The target is the crossover junction endodeoxyribonuclease RuvC from Anaeromyxobacter dehalogenans.

Target sequence: MIVLGIDPGSRRCGYGVVAREGARLTVVESGVLVPGDLPMAQRLGRILDGLDALIARARPAEASVEAVFSGASPRSALVLGQARGVALAAAARAGLPVFEYAPSEVKLAFTGNGRAGKDQMLRTARMLLGAAPGLSDEADALAIAVCHLARRAFAVPAAGAGRAAAARAAAARLRPSRRDHRGTP

Starting nanobody, numbered sequentially along the chain: EVQLVESGGGLVQPGRSLTLSCAASGFLFHMYPMGWYRQAPGKQRELVAAIYVTETKYADSVKGRFTISRDNAKNSIYLQMNSLRPEDTALYYCAARRVFDDSYIYWGQGTQVTVSS

Backbone model:
């Protein structure tokens, strides 16, 4: 399972492509798209081109993007919205299902601290992924991808909805066996 | 070494409340989906409630009565059990697994909950 995490921005757009193989996470590719000192429309175009090329070569199955929240000035929120819209469009044109997570959810899933700062995000990327991100945007994008992989892997069937004795619908989609000591998933 | 230690079980009357606690050690707590299972005599172990990050799930038989919660600072999960019924009588187990590896489940020793007049 390969997931693309995107931390949108018009001047720096972080990306992280993470593969899950069983219990192991592997960083396939990560970095920051930097369009340069250009007018907004041209910056957004370069970010779109970069994301298109990334998706074509890495072939992720799903995309994960940080959800918008209120915070900065109306102008800053508009700029973020434009960059985010480009990321959503790139994923949608490639046929990728898109998932969104609040910043605090990403931080909580990745570090255990919903208010994690830059240093904690960088340390966690190193510890969990063996990654050495040069910029916090890259670490944030990796965290967005890991958050989605983790939330996706949390598949506990509702009582009465699954198969008998083993969390069966979720176990069947994730793994055929839950490996509990009762002998049935 | 991973350890899960339950506490808070006991004998209570129908309609009363109990809070179970499970203290975890020996692993990165936030990376583990955790839950409560129960086993009544002669029955199979069944899921009661599960939690990961902020997402929760409940067995239909306990929805609205039981609440699972998590405290990462204390490496603990809790089960608040309200409006207890005789059919809630069971041995309650804390369980944990790695979010990315559901082939291996860590179990606690269990804590007995008995609901009787």
């Amino acid at each position: 399972m390969i997931v693309l995490g995107i931390d949108p921005g018009s001047r720096r757009c972080g990306y992280g492509v993470v593969a899950r193989e069983g219990a192991r996470l592997t960083v396939v590719e990560s970095g920051v798209l930097v369009p340069g000192d250009l007018p907004m429309a041209q910056r957004l175009g370069r970010i779109l081109d970069g994301l298109d090329a990334l998706i074509a070569r890495a072939r992720p199955a799903e995309a994960s993007v940080e959800a918008v929240f209120s915070g900065a000035s109306p102008r800053s929120a508009l700029v973020l919205g434009q960059a985010r819209g480009v990321a959503l469009a790139a994923a949608a044109r490639a046929g990728l299902p898109v998932f969104e997570y609040a910043p605090s959810e990403v931080k909580l899933a990745f570090t255990g601290n919903g208010r994690a700062g830059k240093d904690q995000m960088l340390r966690t990327a190193r510890m969990l992924l063996g990654a050495a991100p040069g910029l916090s945007d890259e670490a944030d994008a990796l965290a967005i991808a890991v958050c989605h992989l983790a939330r996706r892997a949390f598949a506990v069937p509702a009582a009465g909805a699954g198969r008998a004795a083993a969390a069966r619908a979720a176990a069947a989609r994730l793994r055929p066996s839950r490996r509990d000591h009762r002998g049935t998933p | 070494e991973v350890q899960l230690v339950e506490s808070g079980g006991g004998l209570v009357q129908p309609g009363r409340s109990l809070t179970l606690s499970c203290a975890a050690s020996g692993f990165l707590f936030h990376m583990y989906p955790m839950g409560w299972y129960r086993q009544a005599p002669g029955k199979q172990r069944e899921l009661v409630a599960a939690i990961y990050v902020t997402e929760t799930k409940y067995a239909d038989s306990v929805k609205g009565r039981f609440t699972i919660s998590r405290d990462n600072a204390k490496n603990s999960i809790y089960l608040q059990m309200n409006s207890l019924r005789p059919e809630d009588t069971a041995l309650y187990y804390c369980a944990a697994r790695r979010v990315f590896d559901d082939s291996y489940i860590y179990w606690g020793q269990g804590t007995q909950v008995t609901v009787s007049s």

All structures and outcomes below are model predictions rather than experimental results.

In round 1, the predicted affinity class for H30Y+D102E is essentially unaltered. Binder Tyr30 keeps the histidine's hydrogen bond to the backbone of target Phe110. Binder Glu102 gains a hydrogen bond to target His181 but lies near the like-charged Asp180. The starting design remains the current lead.

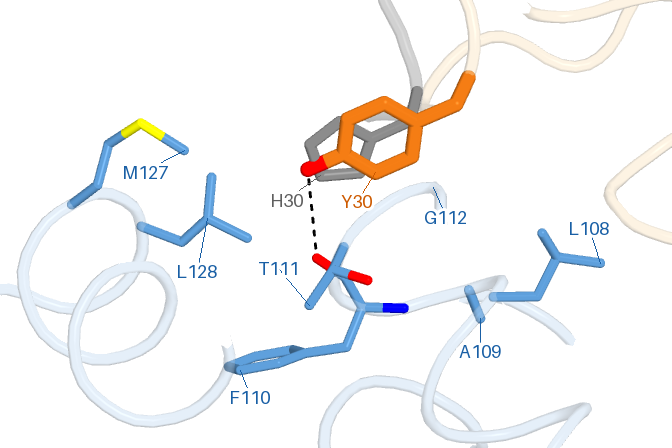
H30Y near target Phe110, Thr111 and Gly112, with the old side chain gray, the new one orange and target residues blue. In every panel, a dashed line is a polar contact in that particular model; the discussion ignores those that don't recur across predictions.

For P33F+D102E, the model expects binding to rise. In CDR1, Phe33 touches target Ala153 and Phe154, where proline reached only Phe154. The pose shifts, and Glu102 in CDR3 now forms a salt bridge with target Arg20. Either the added nonpolar contact or the charge pairing could contribute, and both changes are carried forward.

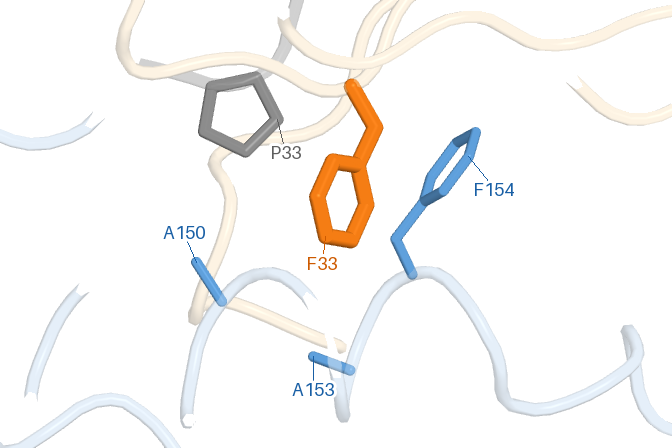
P33F beside target Ala150, Ala153 and Phe154.

When F33W+K57I+F100Y is modeled, the complex is strongly destabilized, and the changes are dropped. No reliable pose emerges. In the current lead, Lys57 hydrogen-bonds to the backbone of target Phe154, which an isoleucine side chain cannot do. Binder Phe100 lies against target Leu25, Val146 and Leu149, a nonpolar surface that may accommodate a hydroxyl poorly.

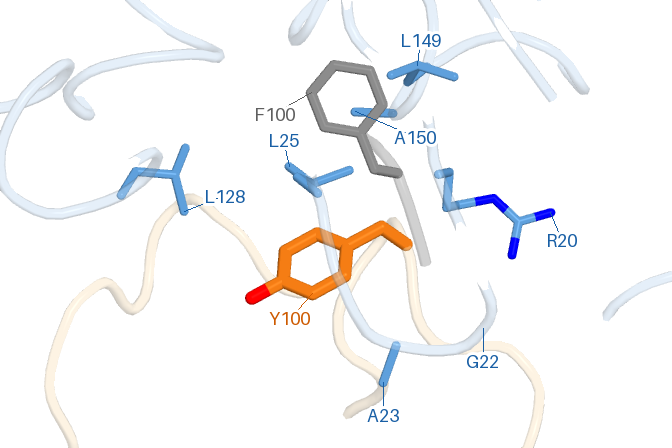
F100Y among target Arg20, Ala23, Leu25 and Leu149.

The computed affinity for Y52F shows no real departure from the current lead. In CDR2, Phe52 retains the tyrosine's contacts with target Ala150, Arg151 and Phe154 and adds Ala109. The hydroxyl appears dispensable, but the change is not adopted in this round.

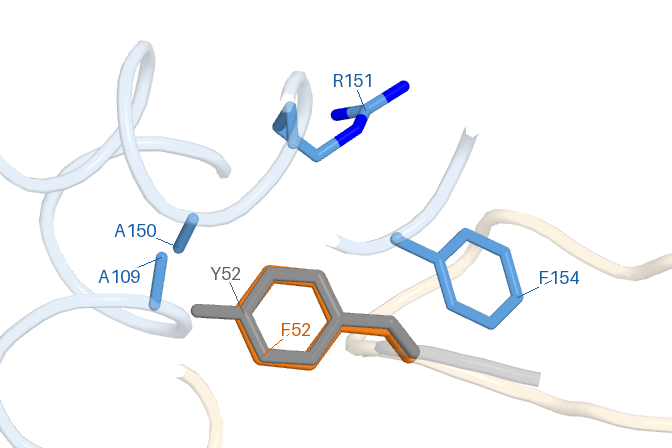
Y52F with target Ala109, Ala150, Arg151 and Phe154.

The predicted affinity of the F33H+T54G variant, set against the current lead, comes out far behind. Binder His33 gains hydrogen bonds to the target backbone at Ala150 and Ala153, while Gly54 gives up only marginal contacts. The backbone of binder Phe100 loses its hydrogen bond to target Arg20. Burying a polar ring or loosening CDR2 with glycine may outweigh the new bonds, and neither change is kept.

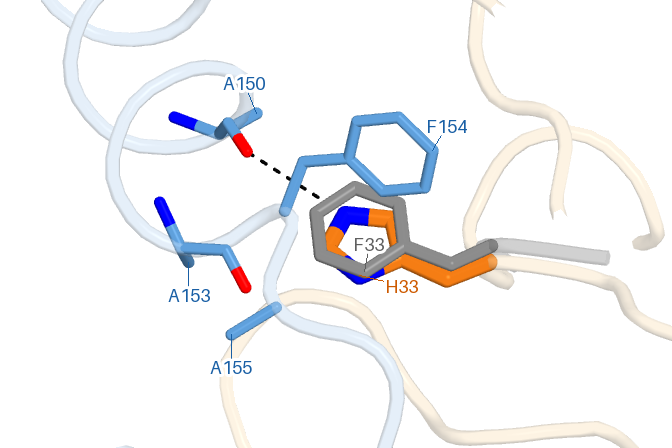
F33H beside target Ala150, Ala153 and Phe154.

In round 6, the predicted affinity class for H30W is slightly improved. Binder Trp30 rests on target Thr111 and Gly112 and restores the hydrogen bond to the Phe110 backbone, which His30 no longer makes in the current lead. The larger ring may position its hydrogen-bond donor better, and Trp30 is carried forward.

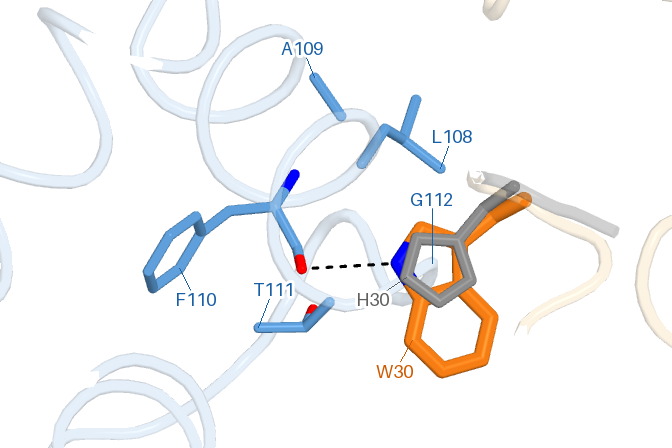
H30W near target Phe110, Thr111 and Gly112.

For R98P, the model expects binding to hold. Neither residue at this CDR3 position makes a lasting target contact. The shifted pose brings the binder's N-terminus against the target's C-terminal tail but separates binder Phe100 from target Ala23. Arg98 stays.

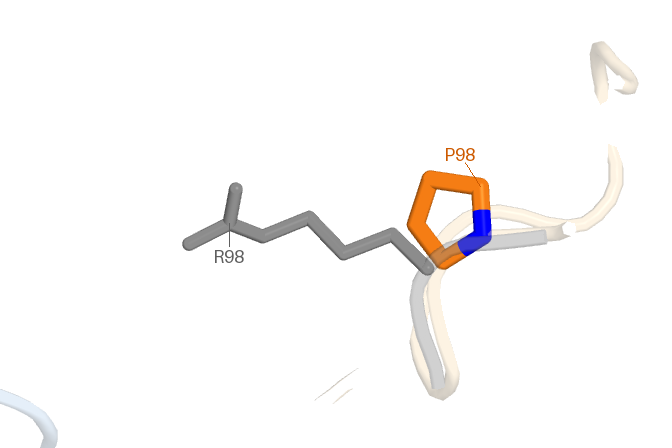
R98P, with the old binder laid onto the new pose and no target residue close enough to draw.

When W30N+F33H+T54G is modeled, the complex is greatly destabilized. Binder Asn30 hydrogen-bonds to the target backbone at Ala109 and Phe110, His33 still touches target Ala153 and Phe154, and Gly54 has no stable partner. Binder Val53 and Phe100 lose contact with target Leu108 and Val146, respectively. The set is discarded, and its overlap with round 5 casts suspicion on F33H+T54G without separating the two.

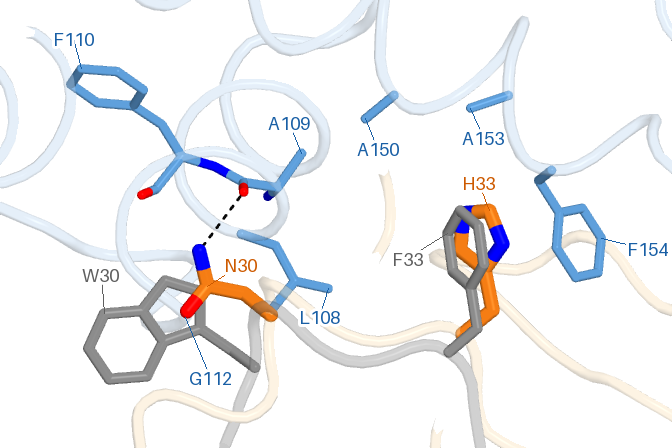
W30N+F33H with target Ala109, Phe110, Ala153 and Phe154.

The computed affinity for L28Q+V53A shows little departure from the current lead, which is retained. In CDR1, Gln28 touches target Met127 as leucine did. In CDR2, the smaller Ala53 keeps target Leu108 but loses Ala109. A new contact between binder Trp30 and target Met127 may help offset that loss.

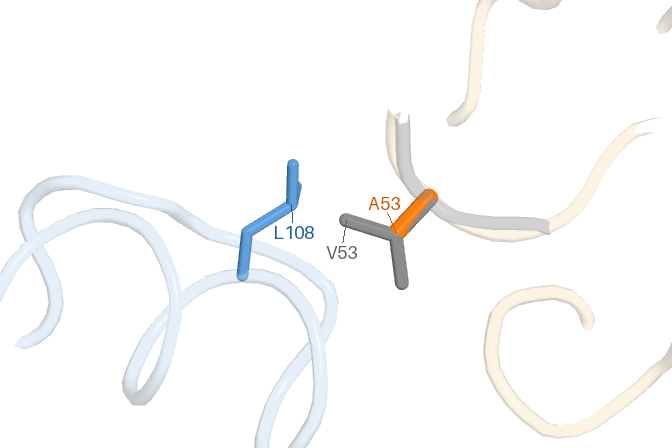
V53A beside target Leu108, with the old binder laid onto the new pose.

The predicted affinity of the F33W+V53M+F100I variant comes out far behind the current lead, and the set is rejected. The model cannot place this binder with confidence. Larger side chains at positions 33 and 53 might crowd target Phe154 and Leu108, while isoleucine might cover less of the surface occupied by binder Phe100.

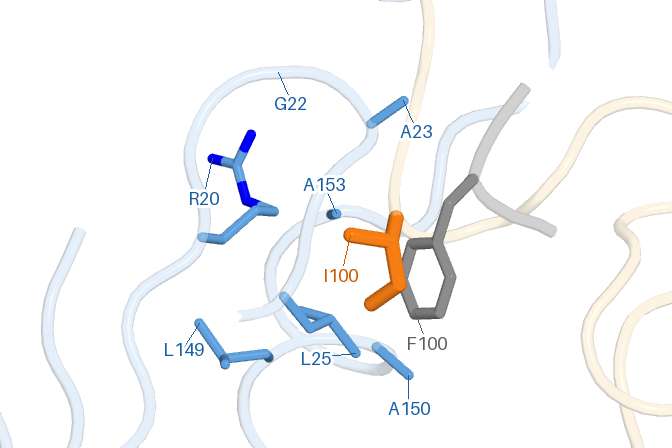
F100I among target Arg20, Leu25, Leu149 and Ala150.

In round 11, the predicted affinity class for Y52I+F100Y is severely compromised, and neither change is kept. The pose is again uncertain. Binder position 52 loses the ring that lay against target Arg151 and Phe154, and position 100 gains a hydroxyl at a largely nonpolar site. Either could be responsible.

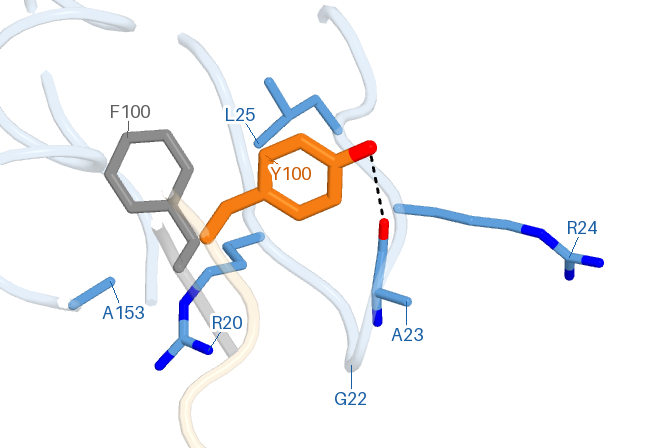
F100Y near target Arg20, Ala23 and Leu25, with the old binder laid onto the new pose.

For T54D+F100W+D101W, the model expects binding to fall sharply. There is no dependable pose from which to read new contacts. Two adjacent tryptophans in CDR3 may be too bulky near target Ala23, although the added charge in CDR2 could also matter. The current lead stands.

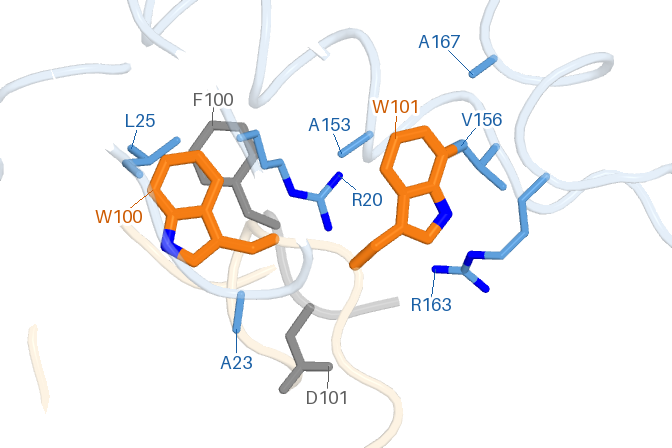
F100W+D101W near target Arg20, Ala23, Leu25 and Ala153.

When L28Q+Y52F+V53A is modeled, the complex is stabilized. Binder Gln28 only grazes target Met127, which binder Trp30 now contacts, and framework Asn72 regains a hydrogen bond to the backbone of target Gly112. Binder Phe52 picks up target Ala109 as Ala53 releases it. These changes made little difference when split between rounds 4 and 9, so the neighboring CDR2 residues may work together. All three are carried forward.

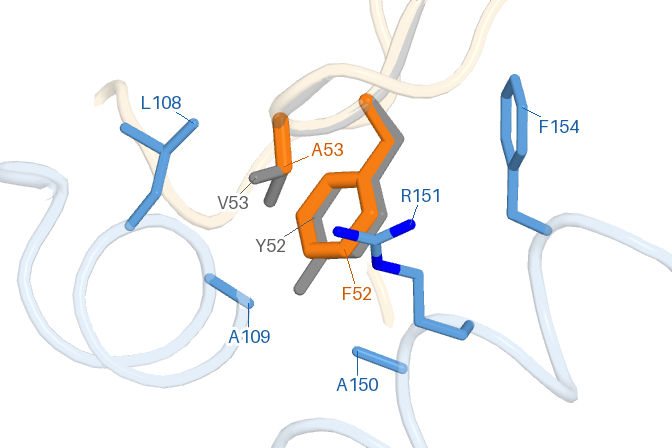
Y52F+V53A with target Leu108, Ala109 and Phe154, with the old binder laid onto the new pose.

The computed affinity for R98P in this background shows no clear departure from the current lead. Binder Arg98 only brushes target Leu128, and proline has no persistent contact. The binder gains N-terminal contacts but loses the backbone hydrogen bond from Phe100 to target Arg20. The change is not adopted.

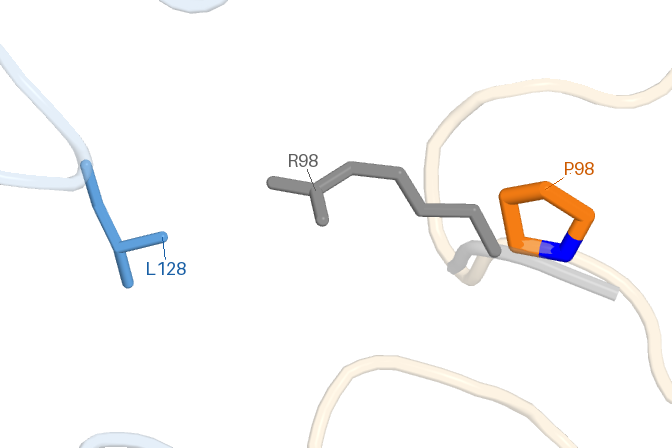
R98P near target Leu128.

The predicted affinity of the F33V+Y104T variant comes out slightly ahead of the current lead, and both changes are kept. Binder Val33 holds target Phe154 but releases Ala153, which binder Phe100 now reaches. The smaller residue may leave CDR3 room to settle. Binder position 104 makes no consistent contact before or after, so contacts cannot explain any contribution it makes.

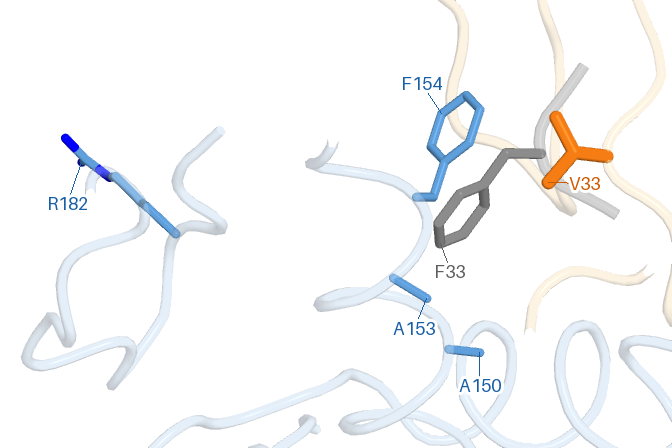
F33V beside target Ala150, Ala153 and Phe154.

This variant is the best overall. It carries L28Q+H30W+P33V+Y52F+V53A+D102E+Y104T, has a confidently modeled interface and is predicted to bind far better than the starting design.

Final sequence: EVQLVESGGGLVQPGRSLTLSCAASGFQFWMYVMGWYRQAPGKQRELVAAIFATETKYADSVKGRFTISRDNAKNSIYLQMNSLRPEDTALYYCAARRVFDESTIYWGQGTQVTVSS

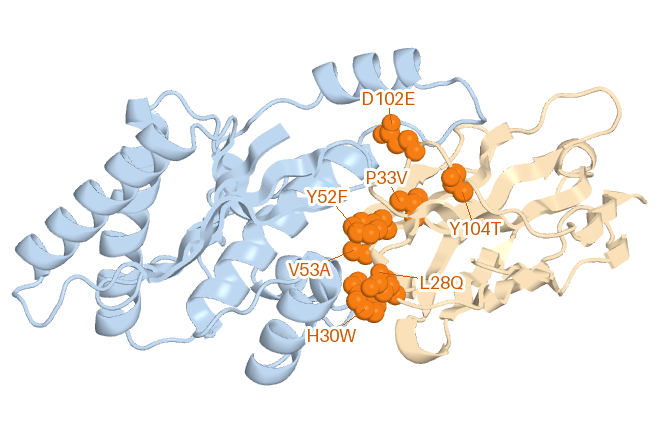
The final complex, with the target pale blue, the binder pale orange and side chains that differ from the start as orange spheres.

The predictions favor a largely nonpolar interface supported by hydrogen bonds to the target backbone. Binder Phe100 covers target Leu25, Val146, Leu149, Ala150 and Ala153, while binder Val33, Ala50, Phe52 and Lys57 surround target Phe154. Tryptophan suits binder position 30, bonding to the backbone of target Phe110 and reaching Met127. A small Ala53 against target Leu108 is favored in combination with binder Phe52 and Gln28. Polar support comes from binder Glu55, which pairs with target Arg151, and from binder Lys57 and Asn72, which bond to the target backbone.

The predictions disfavor replacing binder Phe100 with tyrosine, isoleucine or tryptophan, placing tryptophan at position 33, and combining His33 with Gly54. These substitutions appear only in variants with several changes, so their individual costs remain uncertain.